# Reading an antibody interface on GlmS, swap by swap

Our starting design is an antibody Fv modelled against GlmS, the isomerizing glutamine--fructose-6-phosphate aminotransferase of *Sulfurisphaera tokodaii*. Nothing here is measured: structures and binding effects alike are computational predictions.

The target, possibly one domain of the protein: VIEEIKNAERVIVIGAGTSYHAGLYFSIELNRLGINSLPVIASEYYNVRSKKGDLVFAISQSGETIDVLQGIRMMRNSGAKIISLTNVIESAIARESDYKIYMRAGPEIGVAATKTFTTQLASILFILSVLKKENLKKMEK

The starting design: VH: QLQLQESGPGLVKPSETLTLTCTVSGGSISSYTYYWVWIRQPPGKGLEWIGHIYYHGRTNYNPSLKSRVTVSVDTSKNQFSLKLNSVAATDTALYYCARTDYGESGVAFDIWGQGTLVTVSS VL: QSALTQPASVSGSPGQSITISCTGTSSDVGSENLVSWYQQHPGKAPELMIYKVSNRPSGVSDRFSGSKSGNTASLTISGLQAEDEADYYCSSTAGSYTWVFGGGTKLTVL

Computed backbone of the complex, before any changes:
Amino acid sequence: VIEEIKNAERVIVIGAGTSYHAGLYFSIELNRLGINSLPVIASEYYNVRSKKGDLVFAISQSGETIDVLQGIRMMRNSGAKIISLTNVIESAIARESDYKIYMRAGPEIGVAATKTFTTQLASILFILSVLKKENLKKMEK
Amino acid sequence: QLQLQESGPGLVKPSETLTLTCTVSGGSISSYTYYWVWIRQPPGKGLEWIGHIYYHGRTNYNPSLKSRVTVSVDTSKNQFSLKLNSVAATDTALYYCARTDYGESGVAFDIWGQGTLVTVSS
Amino acid sequence: QSALTQPASVSGSPGQSITISCTGTSSDVGSENLVSWYQQHPGKAPELMIYKVSNRPSGVSDRFSGSKSGNTASLTISGLQAEDEADYYCSSTAGSYTWVFGGGTKLTVL
């Protein structure tokens, strides 16, 4: 959830194909908010050295993307916590995650939410809007 | 349009090493999307997955063959290769190269080479 | 790796529907999403017919459909035609990057 993102030393965002591009956007916006973030192409997961204090944000529509699953296994073994963004309850990626976000049940996304890139972006935009709102409250104090 | 073509000797003696090469044309072997695969089929029998390679060199192999198999890639030649050590008559098969996607598409073995027959005989 | 069990042969008449089964375990077909089916005509390389359990690649007739229940995947061919006569193989991942194939089913169109 939002507190995990705010308290992470670094947010690693991993995805394959179009999910990588959604994650890239998320990483860019996190960095703009002062949150250290690294986007990762899932097939390149071997190139990432993770550690305790890292939060891995795994994006997979199906929750079964093998490159993503292998990436989060490696990073969790190195001490990172895993948060997943998927459309499928009880998927492999969701089951192996510490925290789970399901796009179908997203706060702003109604019954007609797609299982595509647009659904991923809508979930990401909602997370970012909450983070921006909390930053604004801090500045007012 | 991507194509795969196997090449190598058609005859190998028992106990020797079988070496096959797959040439990728119409596309790059250096892909964040696809893994490059070897599959074989003994005459009149079914398909057996041998292993695969990601273009940076990462491999996974069929556990039953792992002790004898090495798959390698040469990105400068747009090729990947199979070495199978200590061959026996049971390694006589049609050898195919193929590709697979472990990303979101999940498309498995959508493109195959034509296959090359390797006979293990004295 | 566990082998996937397919019937050795099935047959049907033109126009009929037939189903080919592919039975594995909870560690492959039962838990994996990467389950696929291949058609192989004599002397030819296999051709992908179904991937991810039920998806058809572009160019594959909608007469071909796939499903799974528990540890068993199924390929259904409706409206059988003479050119459907071939060998059919299922495949599944069996853990991360490991694959297994079924033994194959010879389909005869009567």

Numbering is sequential along each chain rather than by an antibody scheme. Binder residues carry VH or VL, and all others belong to the target.

VH Tyr54, VH His56 and VH Arg58 gather around the target's Ser43, Glu44 and Tyr46, while VH Glu104 reaches Ser19 and Thr65. The two chains meet over a target helix bearing Ile66, Asp67 and Gln70.

## 1. VH H56K

Which way does VH H56K shift affinity? Neither way, by prediction. In CDR-H2, histidine hydrogen-bonds to Glu44, whereas lysine lies against it and forms a salt bridge. The charges match, but the cost of pinning down a flexible, well-hydrated side chain may cancel the benefit.

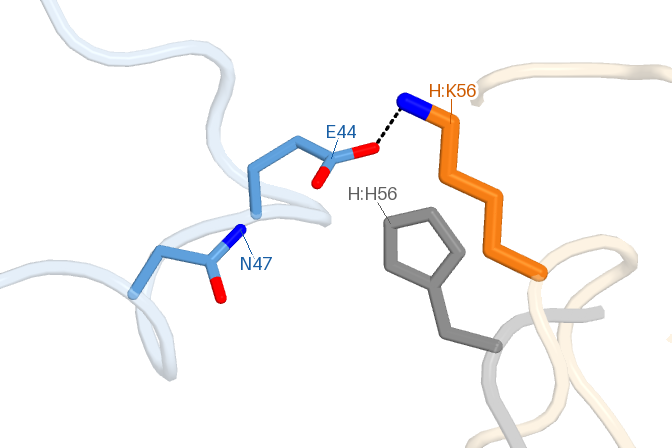
VH H56K beside Glu44 and Asn47, with the old side chain gray, the new one orange and target residues blue. The close-ups each come from a single predicted structure, whose polar contacts are dashed; the text counts only contacts that most of the models share.

## 2. VL Y97V

Would we regret ordering VL Y97V? Probably, as predicted binding is far worse. This CDR-L3 tyrosine rests on Ile66 and Gln70 and hydrogen-bonds to Asp67. With valine, the Fv finds no reliable pose, plausibly because so short a side chain replaces neither the ring nor its hydroxyl.

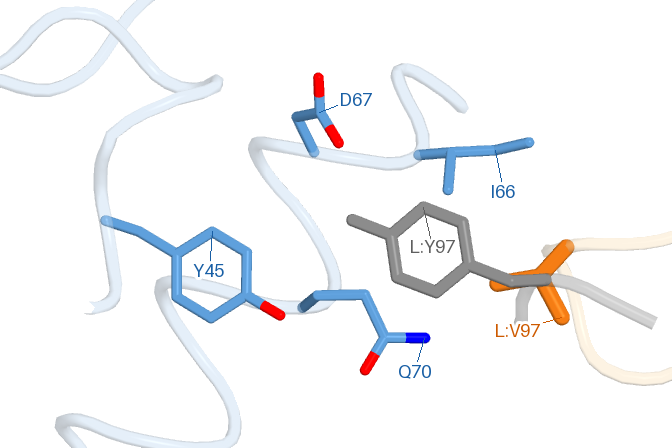
VL Y97V with the target's Tyr45, Ile66, Asp67 and Gln70.

## 3. VH H56W

Does VH H56W make the binder less effective? Yes, it is predicted to be far less effective. The histidine that bonds to Glu44 is gone, and the mutant cannot be placed with confidence. Tryptophan may be too bulky and greasy for this polar spot.

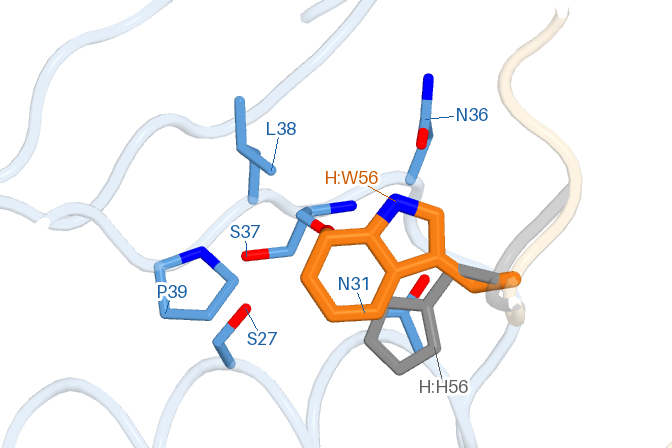
VH H56W near the target's Ser27, Asn31 and Asn36 to Pro39, with the old binder overlaid on the new pose.

## 4. VH H56R

Where does VH H56R move affinity? Upward, in the prediction, making this the best design so far. Arginine replaces histidine's hydrogen bond with a salt bridge and packing against Glu44. Elsewhere, VH Glu104 gains contact with Ser60, and VH Tyr102 loses a backbone hydrogen bond to Asp67.

Lysine makes the same kinds of contact with no gain, so charge alone cannot explain this. Arginine's broad, flat guanidinium group may simply fit the carboxylate better.

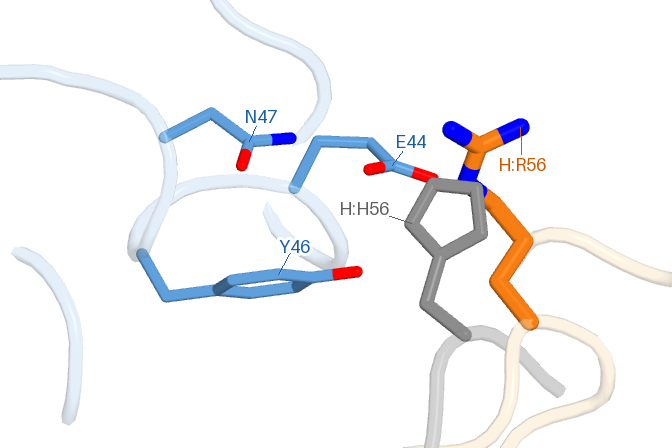
VH H56R with the target's Glu44, Tyr46 and Asn47.

## 5. VL E32D

Is VL E32D a swap we would regret? Not really: computed binding is about the same, and glutamate stays. That CDR-L1 residue has no steady target contact to lose. Aspartate puts its negative charge near Glu64, a possible repulsion that added VH contacts with Glu44, Tyr46 and Asp67 may offset.

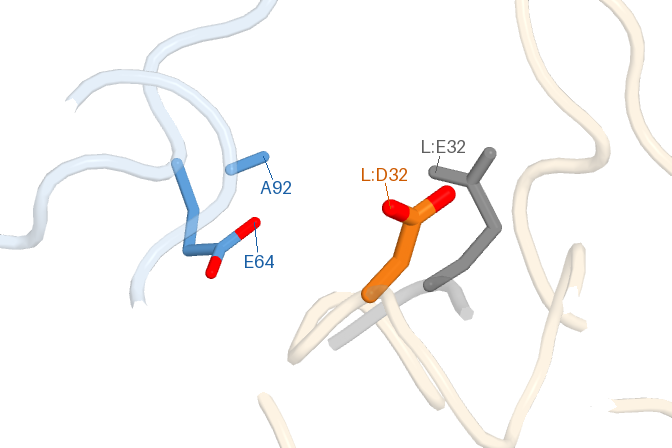
VL E32D with the target's Glu64 and Ala92.

## 6. VH R56V

Does VH R56V weaken the binder? Yes, predicted binding falls sharply. Valine has neither the charge nor the reach to reproduce arginine's salt bridge with Glu44, and no dependable pose emerges. Together with the tryptophan mutant, this suggests the position needs a polar partner for the acid.

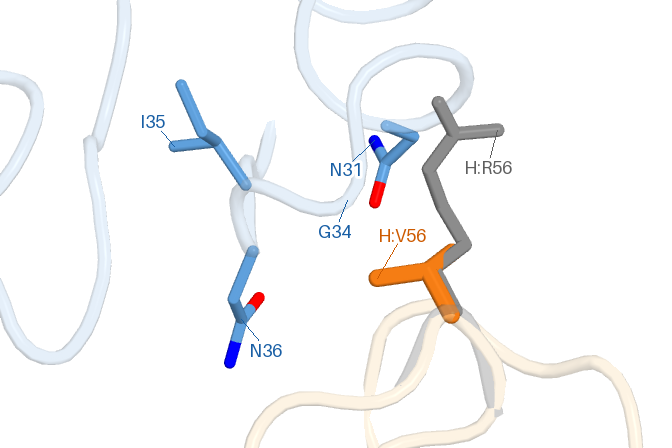
VH R56V near the target's Asn31, Gly34, Ile35 and Asn36, with the old binder superimposed on the new pose.

## 7. VL N33R

Does VL N33R push affinity up or down? Predicted affinity holds about level, so asparagine stays. It already touches and hydrogen-bonds to Glu64. Arginine forms a salt bridge there and bonds to the backbone of Glu90, but VL Ser31 loses its backbone hydrogen bond to Arg95. The gains and losses may balance.

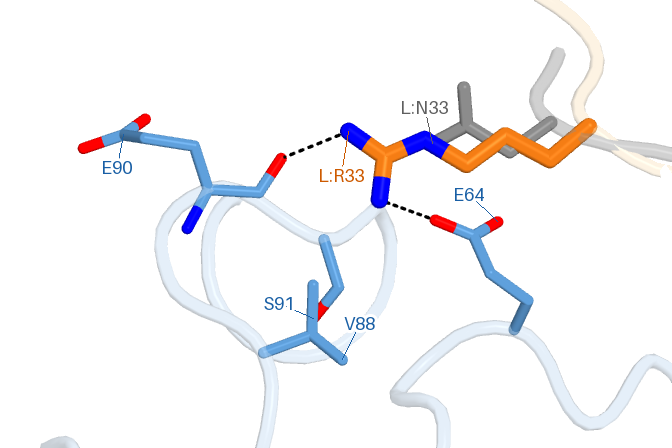
VL N33R with the target's Glu64, Val88, Glu90 and Ser91.

## 8. VL L34D

Would we be sorry to order VL L34D? Probably, since modelled binding is much worse. This CDR-L1 leucine nestles against Glu64 and Ile66, and the mutant has no trustworthy pose. Aspartate would put a negative charge beside both an acid and a hydrophobic side chain, a likely double mismatch.

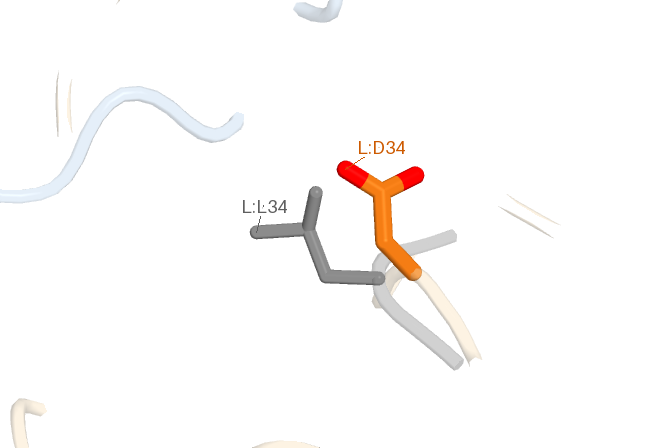
VL L34D with the old binder laid over the new pose and no target residue near enough to draw.

## 9. VH R58H

Is the binder less effective with VH R58H? Yes, by a wide predicted margin. This CDR-H2 arginine hydrogen-bonds to the backbone of Ser43 and leans on Tyr46. Histidine leaves the pose uncertain, perhaps because it is too short to do both jobs.

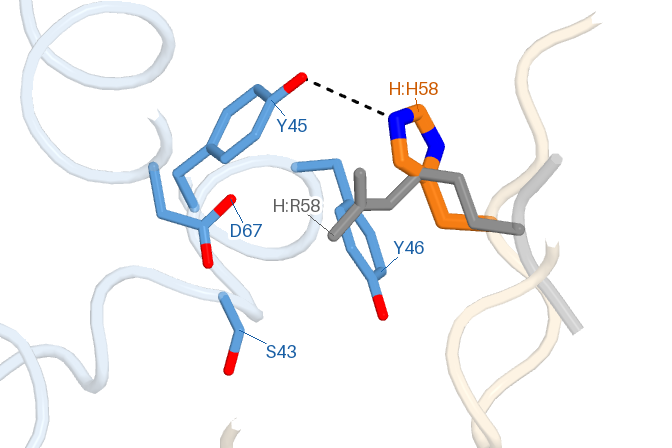
VH R58H with the target's Ser43, Tyr45, Tyr46 and Asp67.

## 10. VL E32Y

In which direction does VL E32Y take affinity? Predicted affinity rises, and the swap joins VH H56R in the best design so far. Where glutamate makes no lasting contact, tyrosine settles on Leu69 and Ala92 and hydrogen-bonds to Arg73 and Glu96. Its ring and hydroxyl seem well suited to a hydrophobic patch with a charged rim. Elsewhere, VH Tyr102 regains its backbone bond to Asp67, while VL Asn33 loses a hydrogen bond to Glu64.

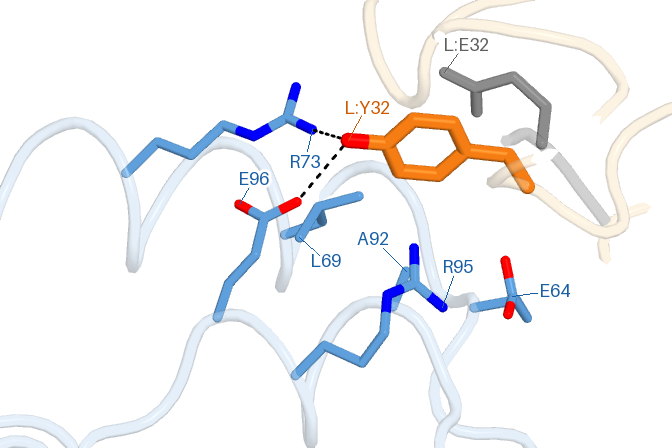
VL E32Y with the target's Glu64, Leu69, Arg73, Ala92, Arg95 and Glu96.

## 11. VL L34Y + VL T93F

Would we regret ordering VL L34Y + VL T93F? A little: predicted binding is slightly worse, and neither swap is kept. VL Tyr34 retains leucine's contact with Ile66 and adds packing on Glu64 and a bond to its backbone. In CDR-L3, VL Phe93 presses on Ile66, which threonine only grazes.

However, VL Tyr32 loses Ala92 and Glu96. Two larger rings may crowd this region, though neither swap can be blamed alone.

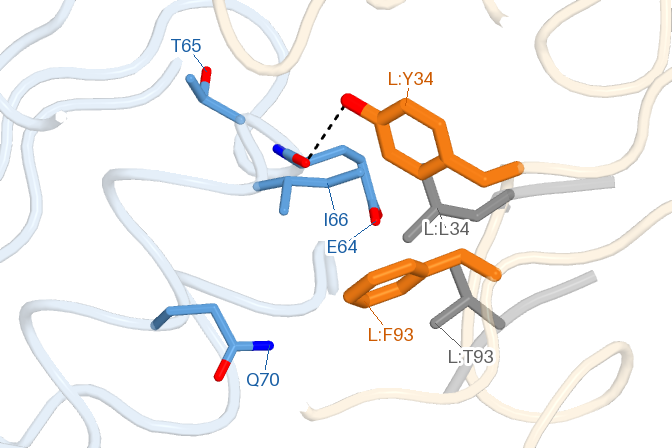
VL L34Y + VL T93F with the target's Glu64, Thr65, Ile66 and Gln70.

## 12. VH E104D + VL T93Y

Does VH E104D + VL T93Y make the binder less effective? No, it is predicted to be slightly more effective, and both swaps enter the best design so far. In CDR-H3, the shorter VH Asp104 keeps the hydrogen bonds to Ser19 and Thr65 but gives up Ser60 and Gln61. VL Tyr93 turns a glancing touch on Ile66 into packing and hydrogen-bonds to Gln70.

VL Trp99 also meets Ile66, while VL Tyr32 loses its bond to Glu96. Better coverage of Ile66 could explain the gain, but the two swaps' contributions cannot be separated.

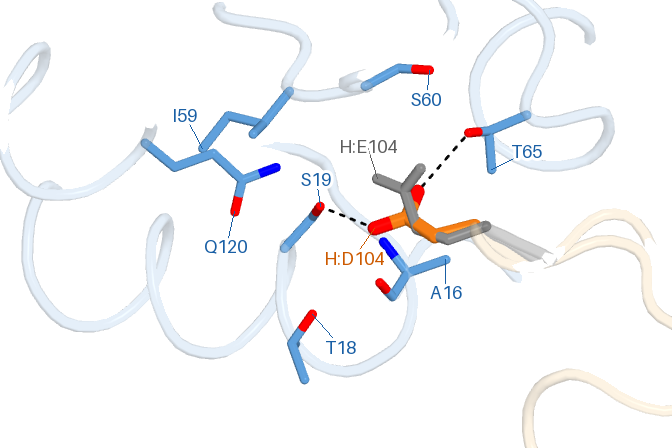
VH E104D among target residues including Thr18, Ser19, Ser60 and Thr65.

## 13. VH Y102M + VH D104Q

Which way does VH Y102M + VH D104Q send affinity? Downward, by prediction, so the pair is dropped. VH Met102 bonds backbone to backbone with Ile66 and Asp67, but lacks tyrosine's packing on Ile66. VH Gln104 holds Ser19 and loses Thr65, and VL Tyr93 loses its bond to Gln70.

Neighboring CDR-H3 residues pick up contacts with Thr65 and Ile66, apparently without making up the difference. The missing ring, the missing charge or both could be responsible.

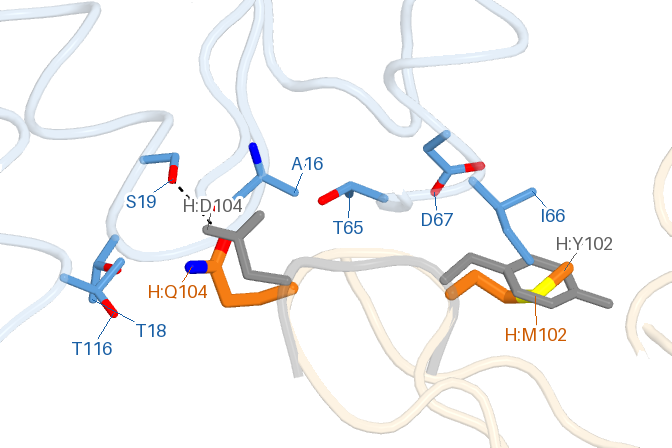
VH Y102M + VH D104Q among target residues including Ser19, Thr65, Ile66 and Asp67.

## 14. VL Y32V

Is VL Y32V an order we would regret? Probably, because computed binding gets worse, and tyrosine stays. Its ring spans Leu69, Arg73 and Ala92, with a hydrogen bond to Arg73, whereas valine merely brushes Glu64 and Ala92. Hydrophobicity without reach appears insufficient here.

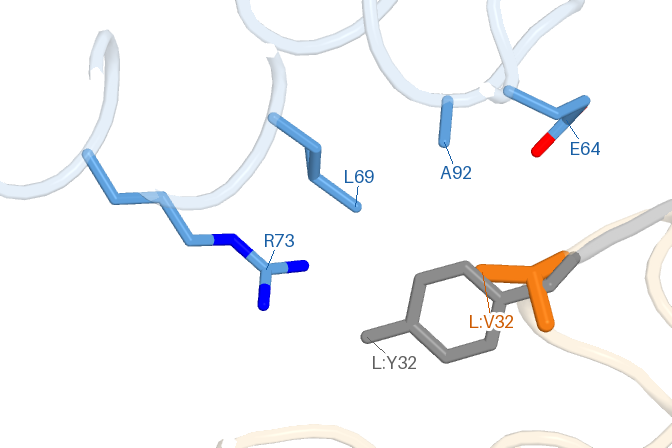
VL Y32V with the target's Glu64, Leu69, Arg73 and Ala92.

## What this target wants

The best design overall is mutant 12, carrying VH H56R + VH E104D + VL E32Y + VL T93Y. It is predicted to bind far better than the start, and its interface is modelled with confidence.

Its sequence: VH: QLQLQESGPGLVKPSETLTLTCTVSGGSISSYTYYWVWIRQPPGKGLEWIGHIYYRGRTNYNPSLKSRVTVSVDTSKNQFSLKLNSVAATDTALYYCARTDYGDSGVAFDIWGQGTLVTVSS VL: QSALTQPASVSGSPGQSITISCTGTSSDVGSYNLVSWYQQHPGKAPELMIYKVSNRPSGVSDRFSGSKSGNTASLTISGLQAEDEADYYCSSYAGSYTWVFGGGTKLTVL

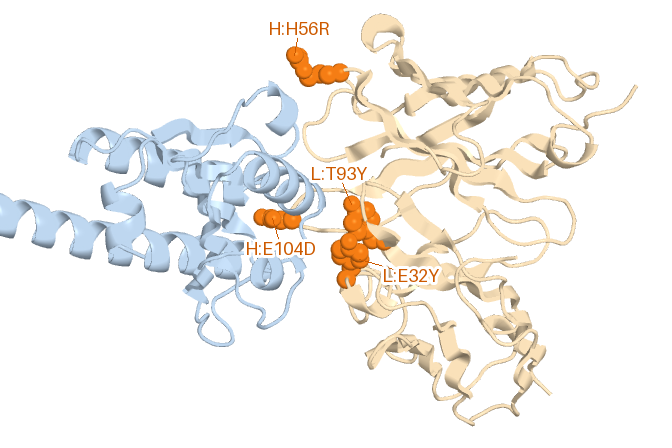
The final complex, with the target pale blue, the binder pale orange and side chains that differ from the start as orange spheres.

The predictions favor aromatic and hydrophobic side chains around the target's Ile66: VH Tyr102, VL Leu34, VL Tyr93, VL Tyr97 and VL Trp99. Tyrosine suits places where it can both pack and hydrogen-bond, most clearly VL Tyr97 by Asp67 and VL Tyr32 by Leu69 and Arg73.

On the polar side, they favor VH Arg56 against Glu44 and VH Arg58 across Ser43 and Tyr46. An acid at VH 104 fits Ser19 and Thr65, though that position changes only in paired swaps.

They argue against valine in place of VL Tyr32 or VL Tyr97, aspartate at VL 34, valine or tryptophan at VH 56, and histidine at VH 58. A new salt bridge is no guarantee either, since VH H56K and VL N33R each make one and leave predicted binding about the same.